# Reading a nanobody interface, substitution by substitution

The starting design is a 117-residue nanobody (VHH) that sits against helices and loops of its target, a DUF6950 domain-containing protein from Hyphomicrobiales. All structures and binding effects here are computed, not measured, and may be mistaken.

Target sequence: MLTRLPNWRRRYEAAIDEIKSRPFTWYDHDCGRGLAVRLVLALTGVDLGAHYPDRYDDALGAARVLRAYGFPNLGELVATLLPVIHPSRAEIGDIAAIVVDSPVGHALGVVNGERIFVLTETGIGTVDLLDAAMCFKVG

Starting design: QLQLVESGGGLVQAGGSLRLSCTASGSADSMGWFRQGPGKEREFVAVITLETGSTYYVDSVKGRFTISRDNAKNTLYLQMNSLKSEDTAVYYCAAFNILSPSGYIYWGKGTRVTVSS

Folding the sequences together gives this model.
Amino acid sequence: MLTRLPNWRRRYEAAIDEIKSRPFTWYDHDCGRGLAVRLVLALTGVDLGAHYPDRYDDALGAARVLRAYGFPNLGELVATLLPVIHPSRAEIGDIAAIVVDSPVGHALGVVNGERIFVLTETGIGTVDLLDAAMCFKVG
Amino acid sequence: QLQLVESGGGLVQAGGSLRLSCTASGSADSMGWFRQGPGKEREFVAVITLETGSTYYVDSVKGRFTISRDNAKNTLYLQMNSLKSEDTAVYYCAAFNILSPSGYIYWGKGTRVTVSS
Repeated sequence: MLTRLPNWRRRYEAAIDEIKSRPFTWYDHDCGRGLAVRLVLALTGVDLGAHYPDRYDDALGAARVLRAYGFPNLGELVATLLPVIHPSRAEIGDIAAIVVDSPVGHALGVVNGERIFVLTETGIGTVDLLDAAMCFKVG
Repeated sequence: QLQLVESGGGLVQAGGSLRLSCTASGSADSMGWFRQGPGKEREFVAVITLETGSTYYVDSVKGRFTISRDNAKNTLYLQMNSLKSEDTAVYYCAAFNILSPSGYIYWGKGTRVTVSS
């Protein structure tokens, strides 16, 4: 189980601000690496993306890499890295998976109260926490 | 180096049951099962987080498969009920170590399950 660093709330706020300032790019700044991995790194010091270095340039490429790792959808990959929890038990800084109509099946987001921050090709948005298919405990 | 040894595979008729076992030589953060059917890529089946006991399953096996662990024997199980021909595959045990920046994913050699109709 991961452990949050002292000062994790400040780290969370700084990371969110940095993430919002950058445009979406596949691999470098998408919902997985640009949001989820970046937030977990900020909160815990652990790089969950270290084991998944293969690059991709679009949604179909991302799906191809995901399936090569053995996962039908992005949420299943995260379930091997972080404990799955019900959305009602999620806290600020935990990760959420939202069902989306895309080749990777899920978008990842970061829990912020009753809302989830999501990073899409059109930028940062929010969805209701209870619309998440599953959440993952960070620390 | 963590070693994983699977067992329990075999031939079974559709509707039947099998229990797979995976004995681990050490600890991990989570353990799971993957499978590779004929002519297909290896795919996720189920995972359990060892510290919390939290589990997750691919939709196609929910309600039929149960992942569990015996801590005393350091053994992971997959109970497979109501087996279908599409469950025919080589089943691989996996262990995920994420506590280290250089953590590794370890794989067993697999155990074959054949479901006859």

Numbering is sequential along each chain, with no antibody scheme. Binder Phe34, Phe44, Val47, Tyr56, Phe96 and Ile98 cover the target stretch from Gly70 to Leu81, while binder Thr49 and Thr52 rest against target Pro83. Binder Ser30, Phe44, Glu51 and Ser54 hydrogen-bond to the target's backbone. Each variant is compared with the parent sequence, meaning the best design so far.

## Val47Met

Is the Val47Met variant likely to gain or lose affinity for the target?

Prediction: It is expected to lose a great deal.

Binder Val47 lies against target Ala79 and Thr80. With methionine, no reliable binding pose emerges, perhaps because a longer side chain cannot fit so close to the helix. Valine stays.

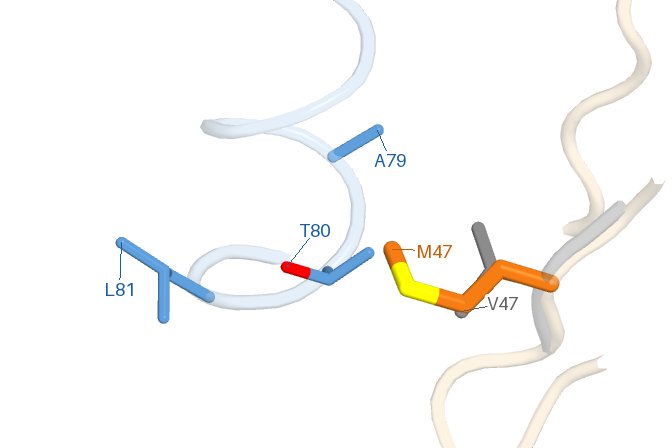
Val47Met laid onto the parent's pose near target Ala79, Thr80 and Leu81, with the old side chain gray, the new one orange and target residues blue. The close-ups each come from a single predicted structure, whose polar contacts are dashed; the text counts only contacts that most of the models share.

## Phe96Tyr, Asn97Asp and Tyr104Phe

Are Phe96Tyr, Asn97Asp and Tyr104Phe together predicted to improve on the parent sequence?

Prediction: No, they are a large step backward.

In the parent, Phe96 touches target Thr80, Asn97 has no steady partner, and Tyr104 grazes target His51. The variant cannot be placed with confidence. Burying a new hydroxyl at position 96 could be costly, but the three effects cannot be separated.

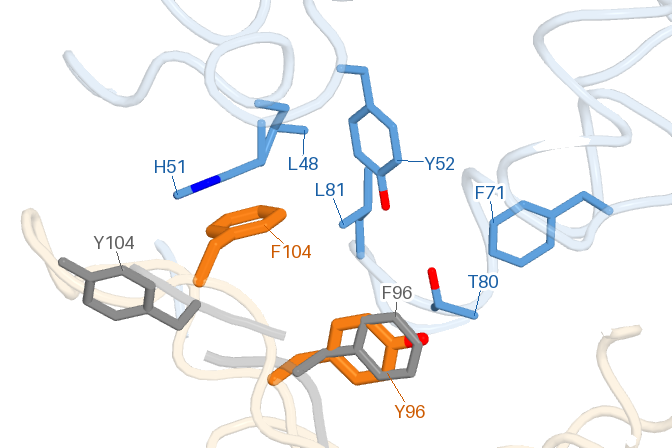
Tyr104Phe and Phe96Tyr with target His51, Tyr52, Thr80 and Leu81.

## Leu99Phe, Gly103Tyr and Tyr104Val

Is the variant with Leu99Phe, Gly103Tyr and Tyr104Val modelled as a poorer binder than the parent sequence?

Prediction: Yes, a far poorer one.

Binder Gly103 hydrogen-bonds through its backbone to target His51, whereas binder Leu99 and Tyr104 make little or no contact. The variant finds no dependable pose. Two new rings might reshape this binder loop, though no single substitution can be blamed.

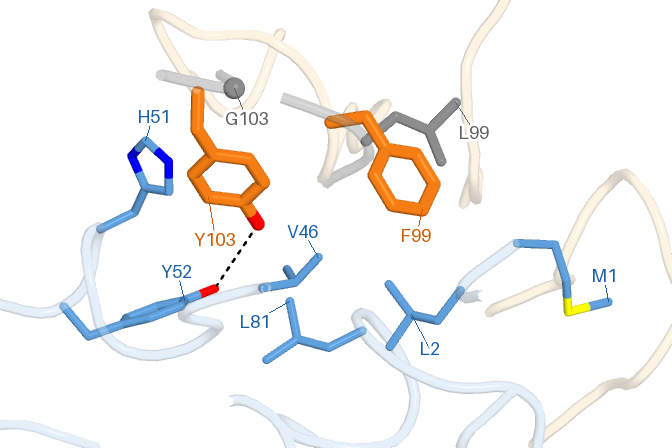
Leu99Phe and Gly103Tyr with target Leu2, Val46, His51 and Leu81.

## Asn97Val

Should we expect the Asn97Val variant to keep, gain or lose binding?

Prediction: It is likely to lose binding, by a wide margin.

Binder Asn97 has no steady target contact, yet valine leaves the pose uncertain. The contacts do not explain this. Asparagine's amide may help hold the binder's own loop in shape.

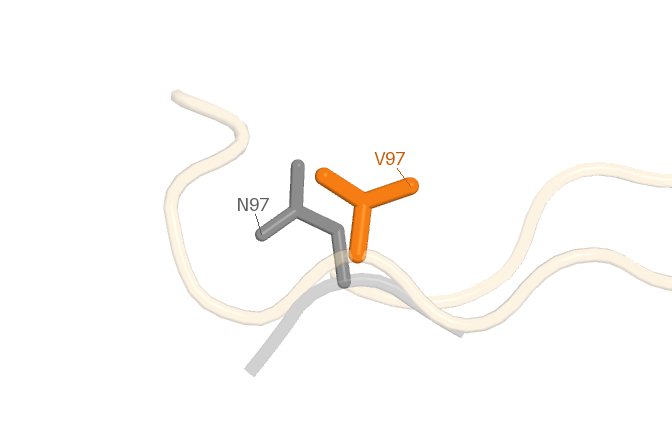
Asn97Val laid onto the parent's pose, with no target residue near enough to draw.

## Gly103Asn

What happens to computed affinity when Gly103Asn is introduced into the binder?

Prediction: It falls steeply.

The bond to target His51 uses the binder's backbone, so asparagine could in principle keep it, but no convincing pose appears. A polar amide may be poorly accommodated here. The starting design remains the parent sequence.

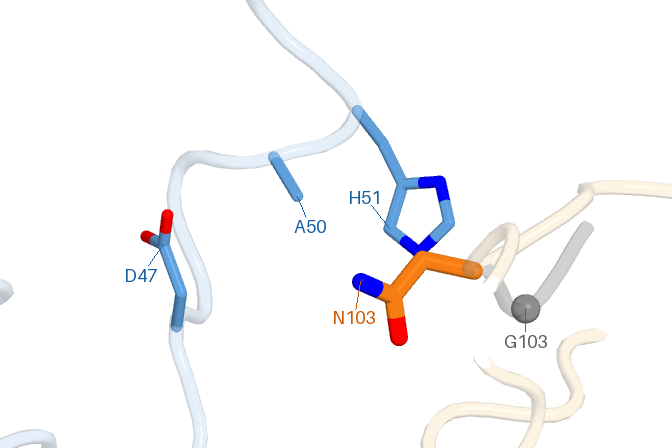
Gly103Asn laid onto the parent's pose, beside target Asp47, Ala50 and His51.

## Asp29Tyr, Leu50Trp and Gly103Leu

True or false: Asp29Tyr, Leu50Trp and Gly103Leu together would boost predicted affinity?

Prediction: True, it goes up.

Binder Asp29 only brushes target Met1. Tyrosine lies against target Met1, Leu2 and Leu81 and hydrogen-bonds to the Leu81 backbone, a natural role for a nonpolar ring with a polar tip. Binder Leu103 keeps the backbone bond to target His51, and position 50 has no steady contact before or after.

Nearby, binder Ile98 shifts from target Leu81 to Leu2 and Val46, and binder Phe96 picks up Leu81, while packing on target Gly70 and Ala79 thins. Tyrosine makes the most visible difference, but this variant cannot divide the credit. All three substitutions enter the parent sequence.

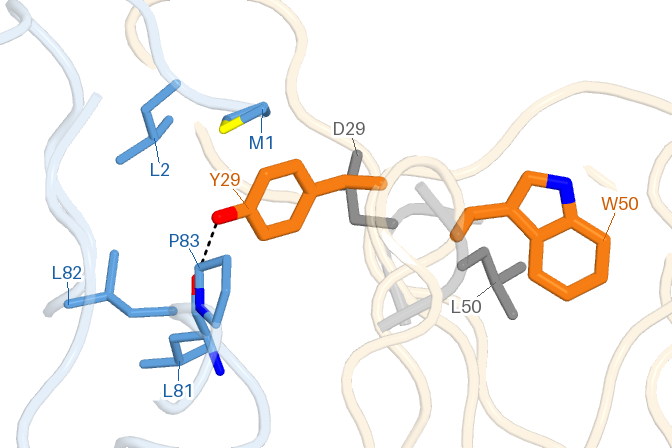
Asp29Tyr and Leu50Trp with target Met1, Leu2, Leu81 and Pro83.

## Tyr104Glu

Is the Tyr104Glu variant likely to gain or lose affinity?

Prediction: A large loss is expected.

Binder Tyr104 only skims target His51, and glutamate finds no steady partner. Elsewhere, binder Leu103 loses its bond to target His51, and binder Tyr29 and Phe96 release target Leu2 and Leu81, respectively. The ring may therefore brace the binding loop, and it is retained.

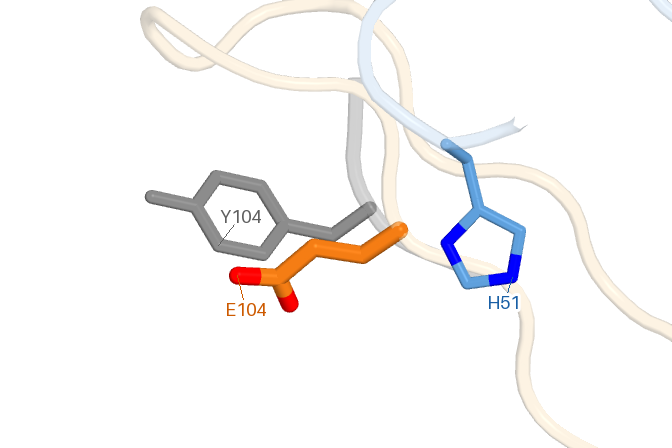
Tyr104Glu beside target His51.

## Tyr29Ile

Is the Tyr29Ile variant predicted to be an improvement on the parent sequence?

Prediction: No, it is a long step backward.

Isoleucine still touches target Met1, but gives up Leu2, Leu81 and the backbone hydrogen bond. Contacts elsewhere are both gained and lost. Hydrophobicity alone seems insufficient at binder position 29, since isoleucine lacks tyrosine's reach and hydroxyl.

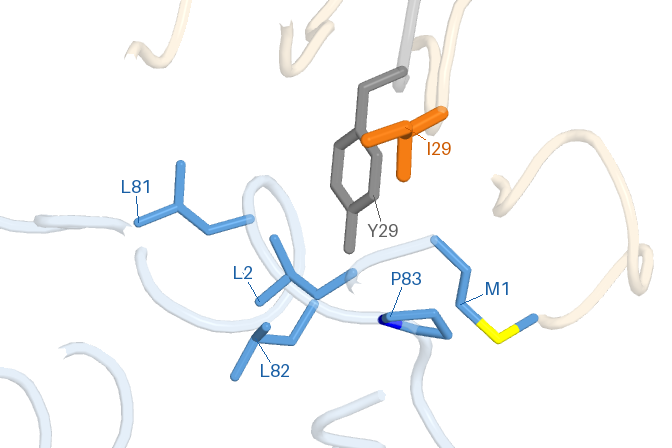
Tyr29Ile with target Met1, Leu2 and Leu81 to Pro83.

## Pro101Asn

Is the Pro101Asn variant expected to be a poorer binder than the parent sequence?

Prediction: No, it is modelled as a better one.

Binder Pro101 shares a backbone-to-backbone hydrogen bond with target Asp47. Asparagine preserves it and also settles against target Gly45 and Val46. Binder Leu103 trades its bond to target His51 for packing against Leu81. Removing proline's rigid ring may let the two loops fit more closely. Asn101 is carried forward.

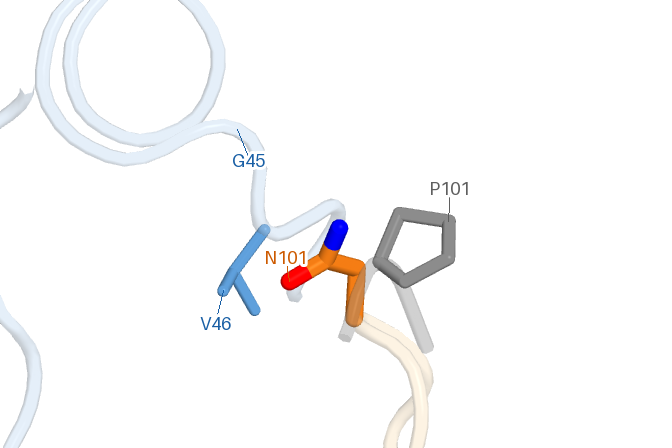
Pro101Asn beside target Gly45 and Val46.

## Thr52Asp

Is the Thr52Asp variant expected to keep, gain or lose binding?

Prediction: It is likely to lose binding.

Binder Thr52 now touches target Met1, as does aspartate. However, binder Ser54 loses its hydrogen bond to the target Val84 backbone, and binder Val47 leaves target Ala79. The added charge may unsettle this edge of the interface, so threonine stays.

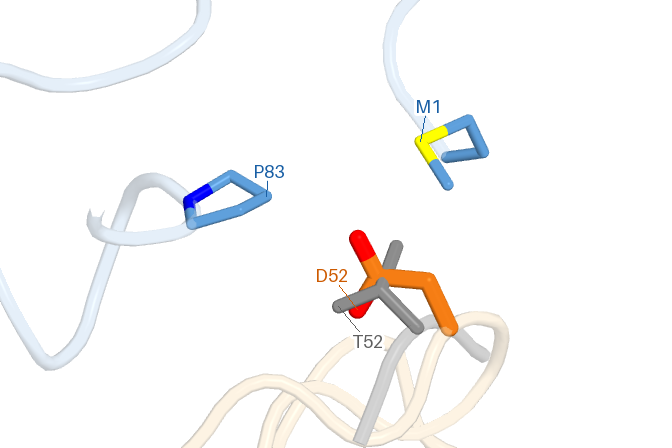
Thr52Asp with target Met1 and Pro83.

## Tyr29Glu

What happens to predicted affinity when the binder receives Tyr29Glu?

Prediction: It falls sharply.

Glutamate hydrogen-bonds to the target Met1 backbone but forfeits tyrosine's packing and its bond to target Leu81. Binder Glu51 and Thr52 also lose their contacts with Met1, and binder Ser54 leaves target Pro83. A carboxylate appears ill suited to this largely nonpolar patch.

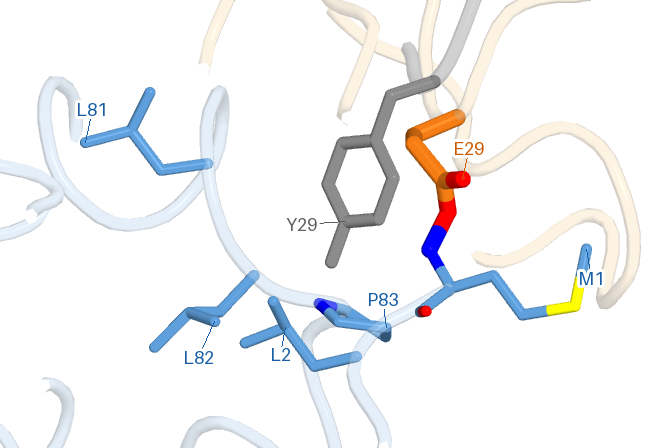
Tyr29Glu with target Met1, Leu2 and Leu81 to Pro83.

## Tyr29Ala

True or false: Tyr29Ala would raise the binder's computed affinity?

Prediction: False, it goes down.

Alanine scarcely reaches target Met1 and makes no contact with Leu81. Binder Glu51, Thr52 and Ser54 lose the same contacts as with glutamate, which suggests that tyrosine also helps seat its neighbours.

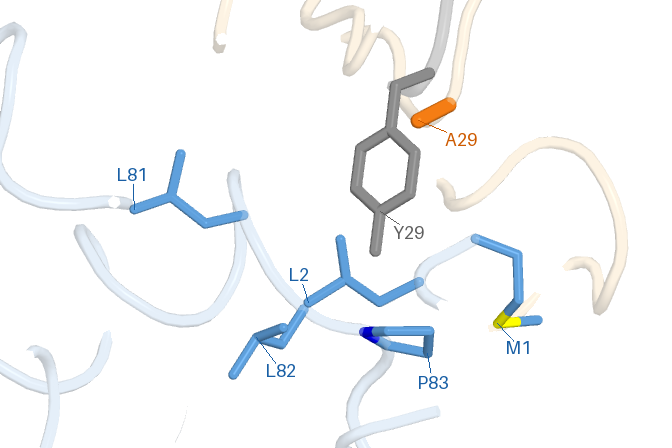
Tyr29Ala with target Met1, Leu2 and Leu81 to Pro83.

## Tyr29Arg, Thr52Ile and Leu103Asn

Is a variant combining Tyr29Arg, Thr52Ile and Leu103Asn likely to gain or lose affinity?

Prediction: It is expected to lose heavily.

In the parent, Tyr29 engages target Met1 and Leu81, Thr52 touches target Met1, and Leu103 nestles against target His51, Tyr52 and Leu81. The variant has no trustworthy pose. Putting charged or polar groups at two packing positions is a plausible cause, though none of the substitutions is isolated.

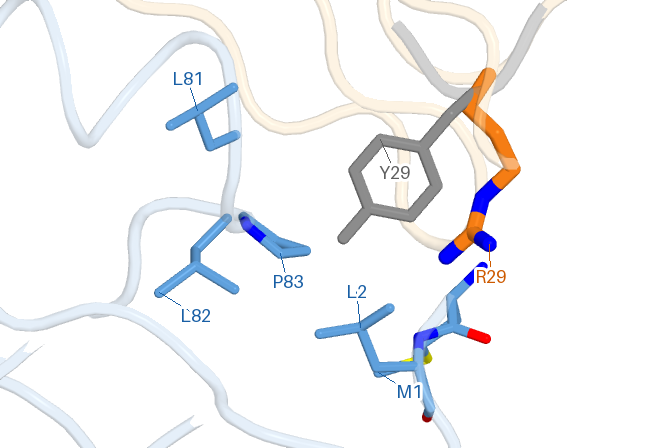
Tyr29Arg laid onto the parent's pose, near target Met1, Leu2 and Leu81.

## Thr49Gln

Is the Thr49Gln variant predicted to improve on the parent sequence?

Prediction: Yes, and by a large margin.

Binder Thr49 touches only target Pro83. Glutamine keeps that contact, adds target Leu82, and hydrogen-bonds to the backbone of target Ala79 and Thr80. Backbone carbonyls at a helix's end often lack partners within the helix, and glutamine's longer reach probably lets its amide serve them. Although binder Val47 loses contact with target Ala79, Gln49 joins the parent sequence.

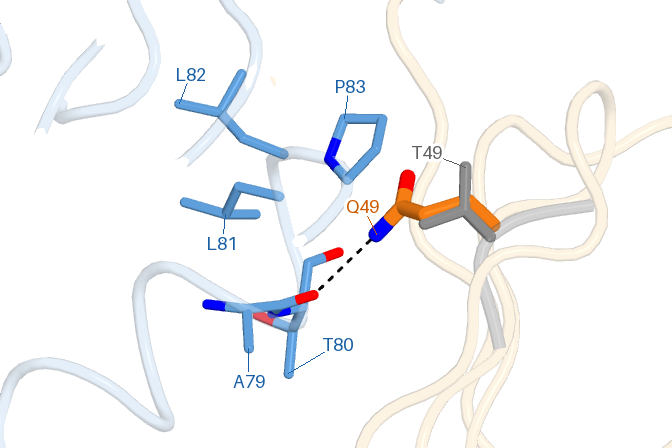
Thr49Gln with target Ala79 through Pro83.

## Leu103Tyr

Is the Leu103Tyr variant modelled as a poorer binder than the parent sequence?

Prediction: Yes, much poorer.

Binder Leu103 contacts target His51, Tyr52 and Leu81. Tyrosine instead meets target Val46, Leu48 and Leu81, hydrogen-bonding to the Leu81 backbone. Meanwhile binder Tyr29 and Phe96 lose their packing on Leu81, and binder Asn101 leaves target Val46. The larger ring seems to gain its bond by displacing its neighbours. Leucine stays.

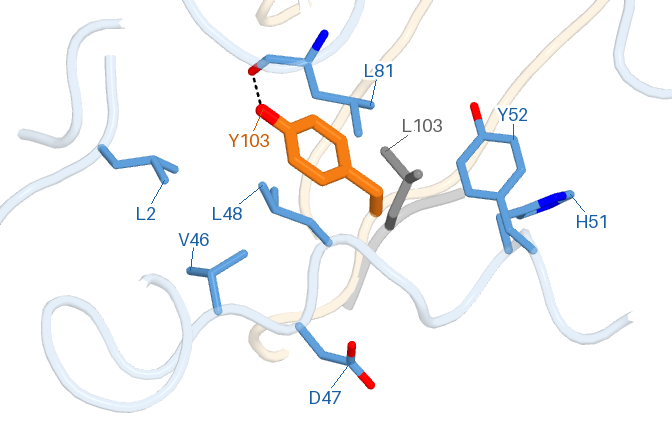
Leu103Tyr with target Val46, Leu48, His51, Tyr52 and Leu81.

## Phe96Thr

Would you expect the Phe96Thr variant to keep, gain or lose binding?

Prediction: It is likely to lose binding.

Binder Phe96 spans target Thr80 and Leu81, and threonine holds neither. Binder Tyr29, Asn101 and Leu103 also shed packing, although Tyr104 moves against target His51. The phenyl ring probably fills space that a small polar side chain cannot.

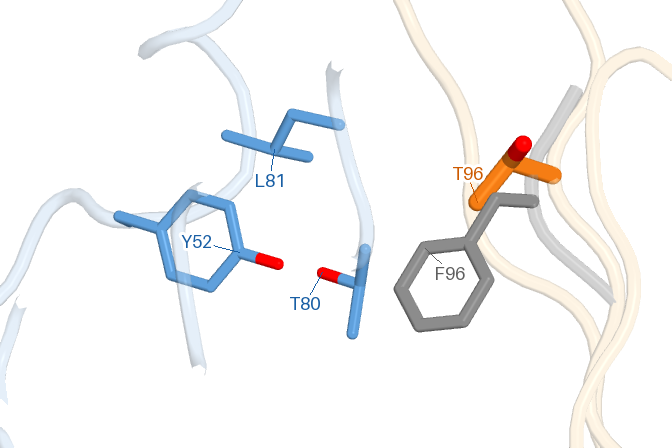
Phe96Thr with target Tyr52, Thr80 and Leu81.

## Ile105Arg

What happens to modelled affinity when Ile105Arg is introduced?

Prediction: It falls.

Binder Ile105 rests on target His51 and Tyr52. Arginine keeps the Tyr52 contact and bonds to the His51 backbone. Binder Leu103 regains a backbone bond to His51, which binder Tyr104 also touches, but Leu103 stops packing on both target rings and binder Phe96 leaves target Leu81. The new hydrogen bonds apparently do not repay the lost packing.

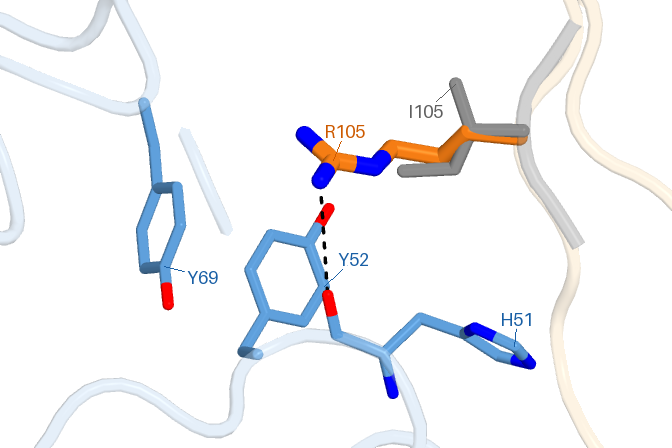
Ile105Arg with target His51, Tyr52 and Tyr69.

## What this target wants from a binder

The best design overall carries Asp29Tyr, Thr49Gln, Leu50Trp, Pro101Asn and Gly103Leu. It is predicted to bind far better than the starting design, with a confidently modelled interface.

Final design: QLQLVESGGGLVQAGGSLRLSCTASGSAYSMGWFRQGPGKEREFVAVIQWETGSTYYVDSVKGRFTISRDNAKNTLYLQMNSLKSEDTAVYYCAAFNILSNSLYIYWGKGTRVTVSS

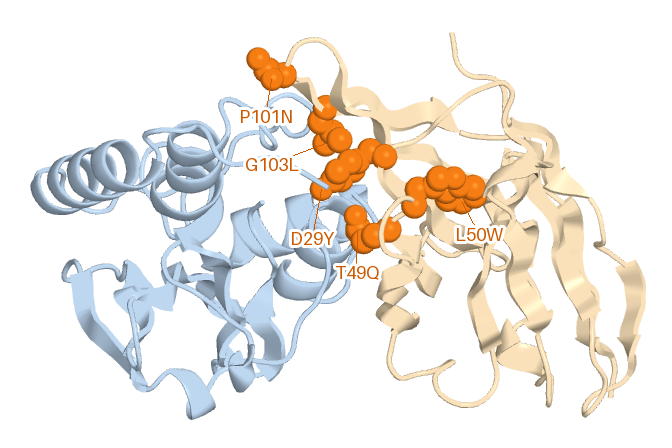
The final complex, with the target pale blue, the binder pale orange and side chains that differ from the start as orange spheres.

The predictions favor surrounding the target's helix end, Ala79 to Leu81, with packing and hydrogen bonds to its backbone. On the binder, that means tyrosine's ring and hydroxyl at 29, a long amide at 49, compact valine at 47 and phenylalanine at 96. Binder Ser30, Phe34, Phe44, Glu51, Ser54, Tyr56 and Ile98 also form the interface, but alternatives there are untested.

Toward the target's Gly45 to Tyr52 stretch, they favor asparagine over proline at binder position 101 and medium-sized aliphatic side chains at 103 and 105. Binder Trp50 comes along without steady contact, so its value is unknown.

They disfavor charge at binder positions 29, 52, 104 and 105, methionine at 47, and asparagine or tyrosine at 103. They also favor keeping binder Asn97 and Tyr104, despite their scant contact, and avoiding new hydrogen bonds that come at the expense of the surrounding packing.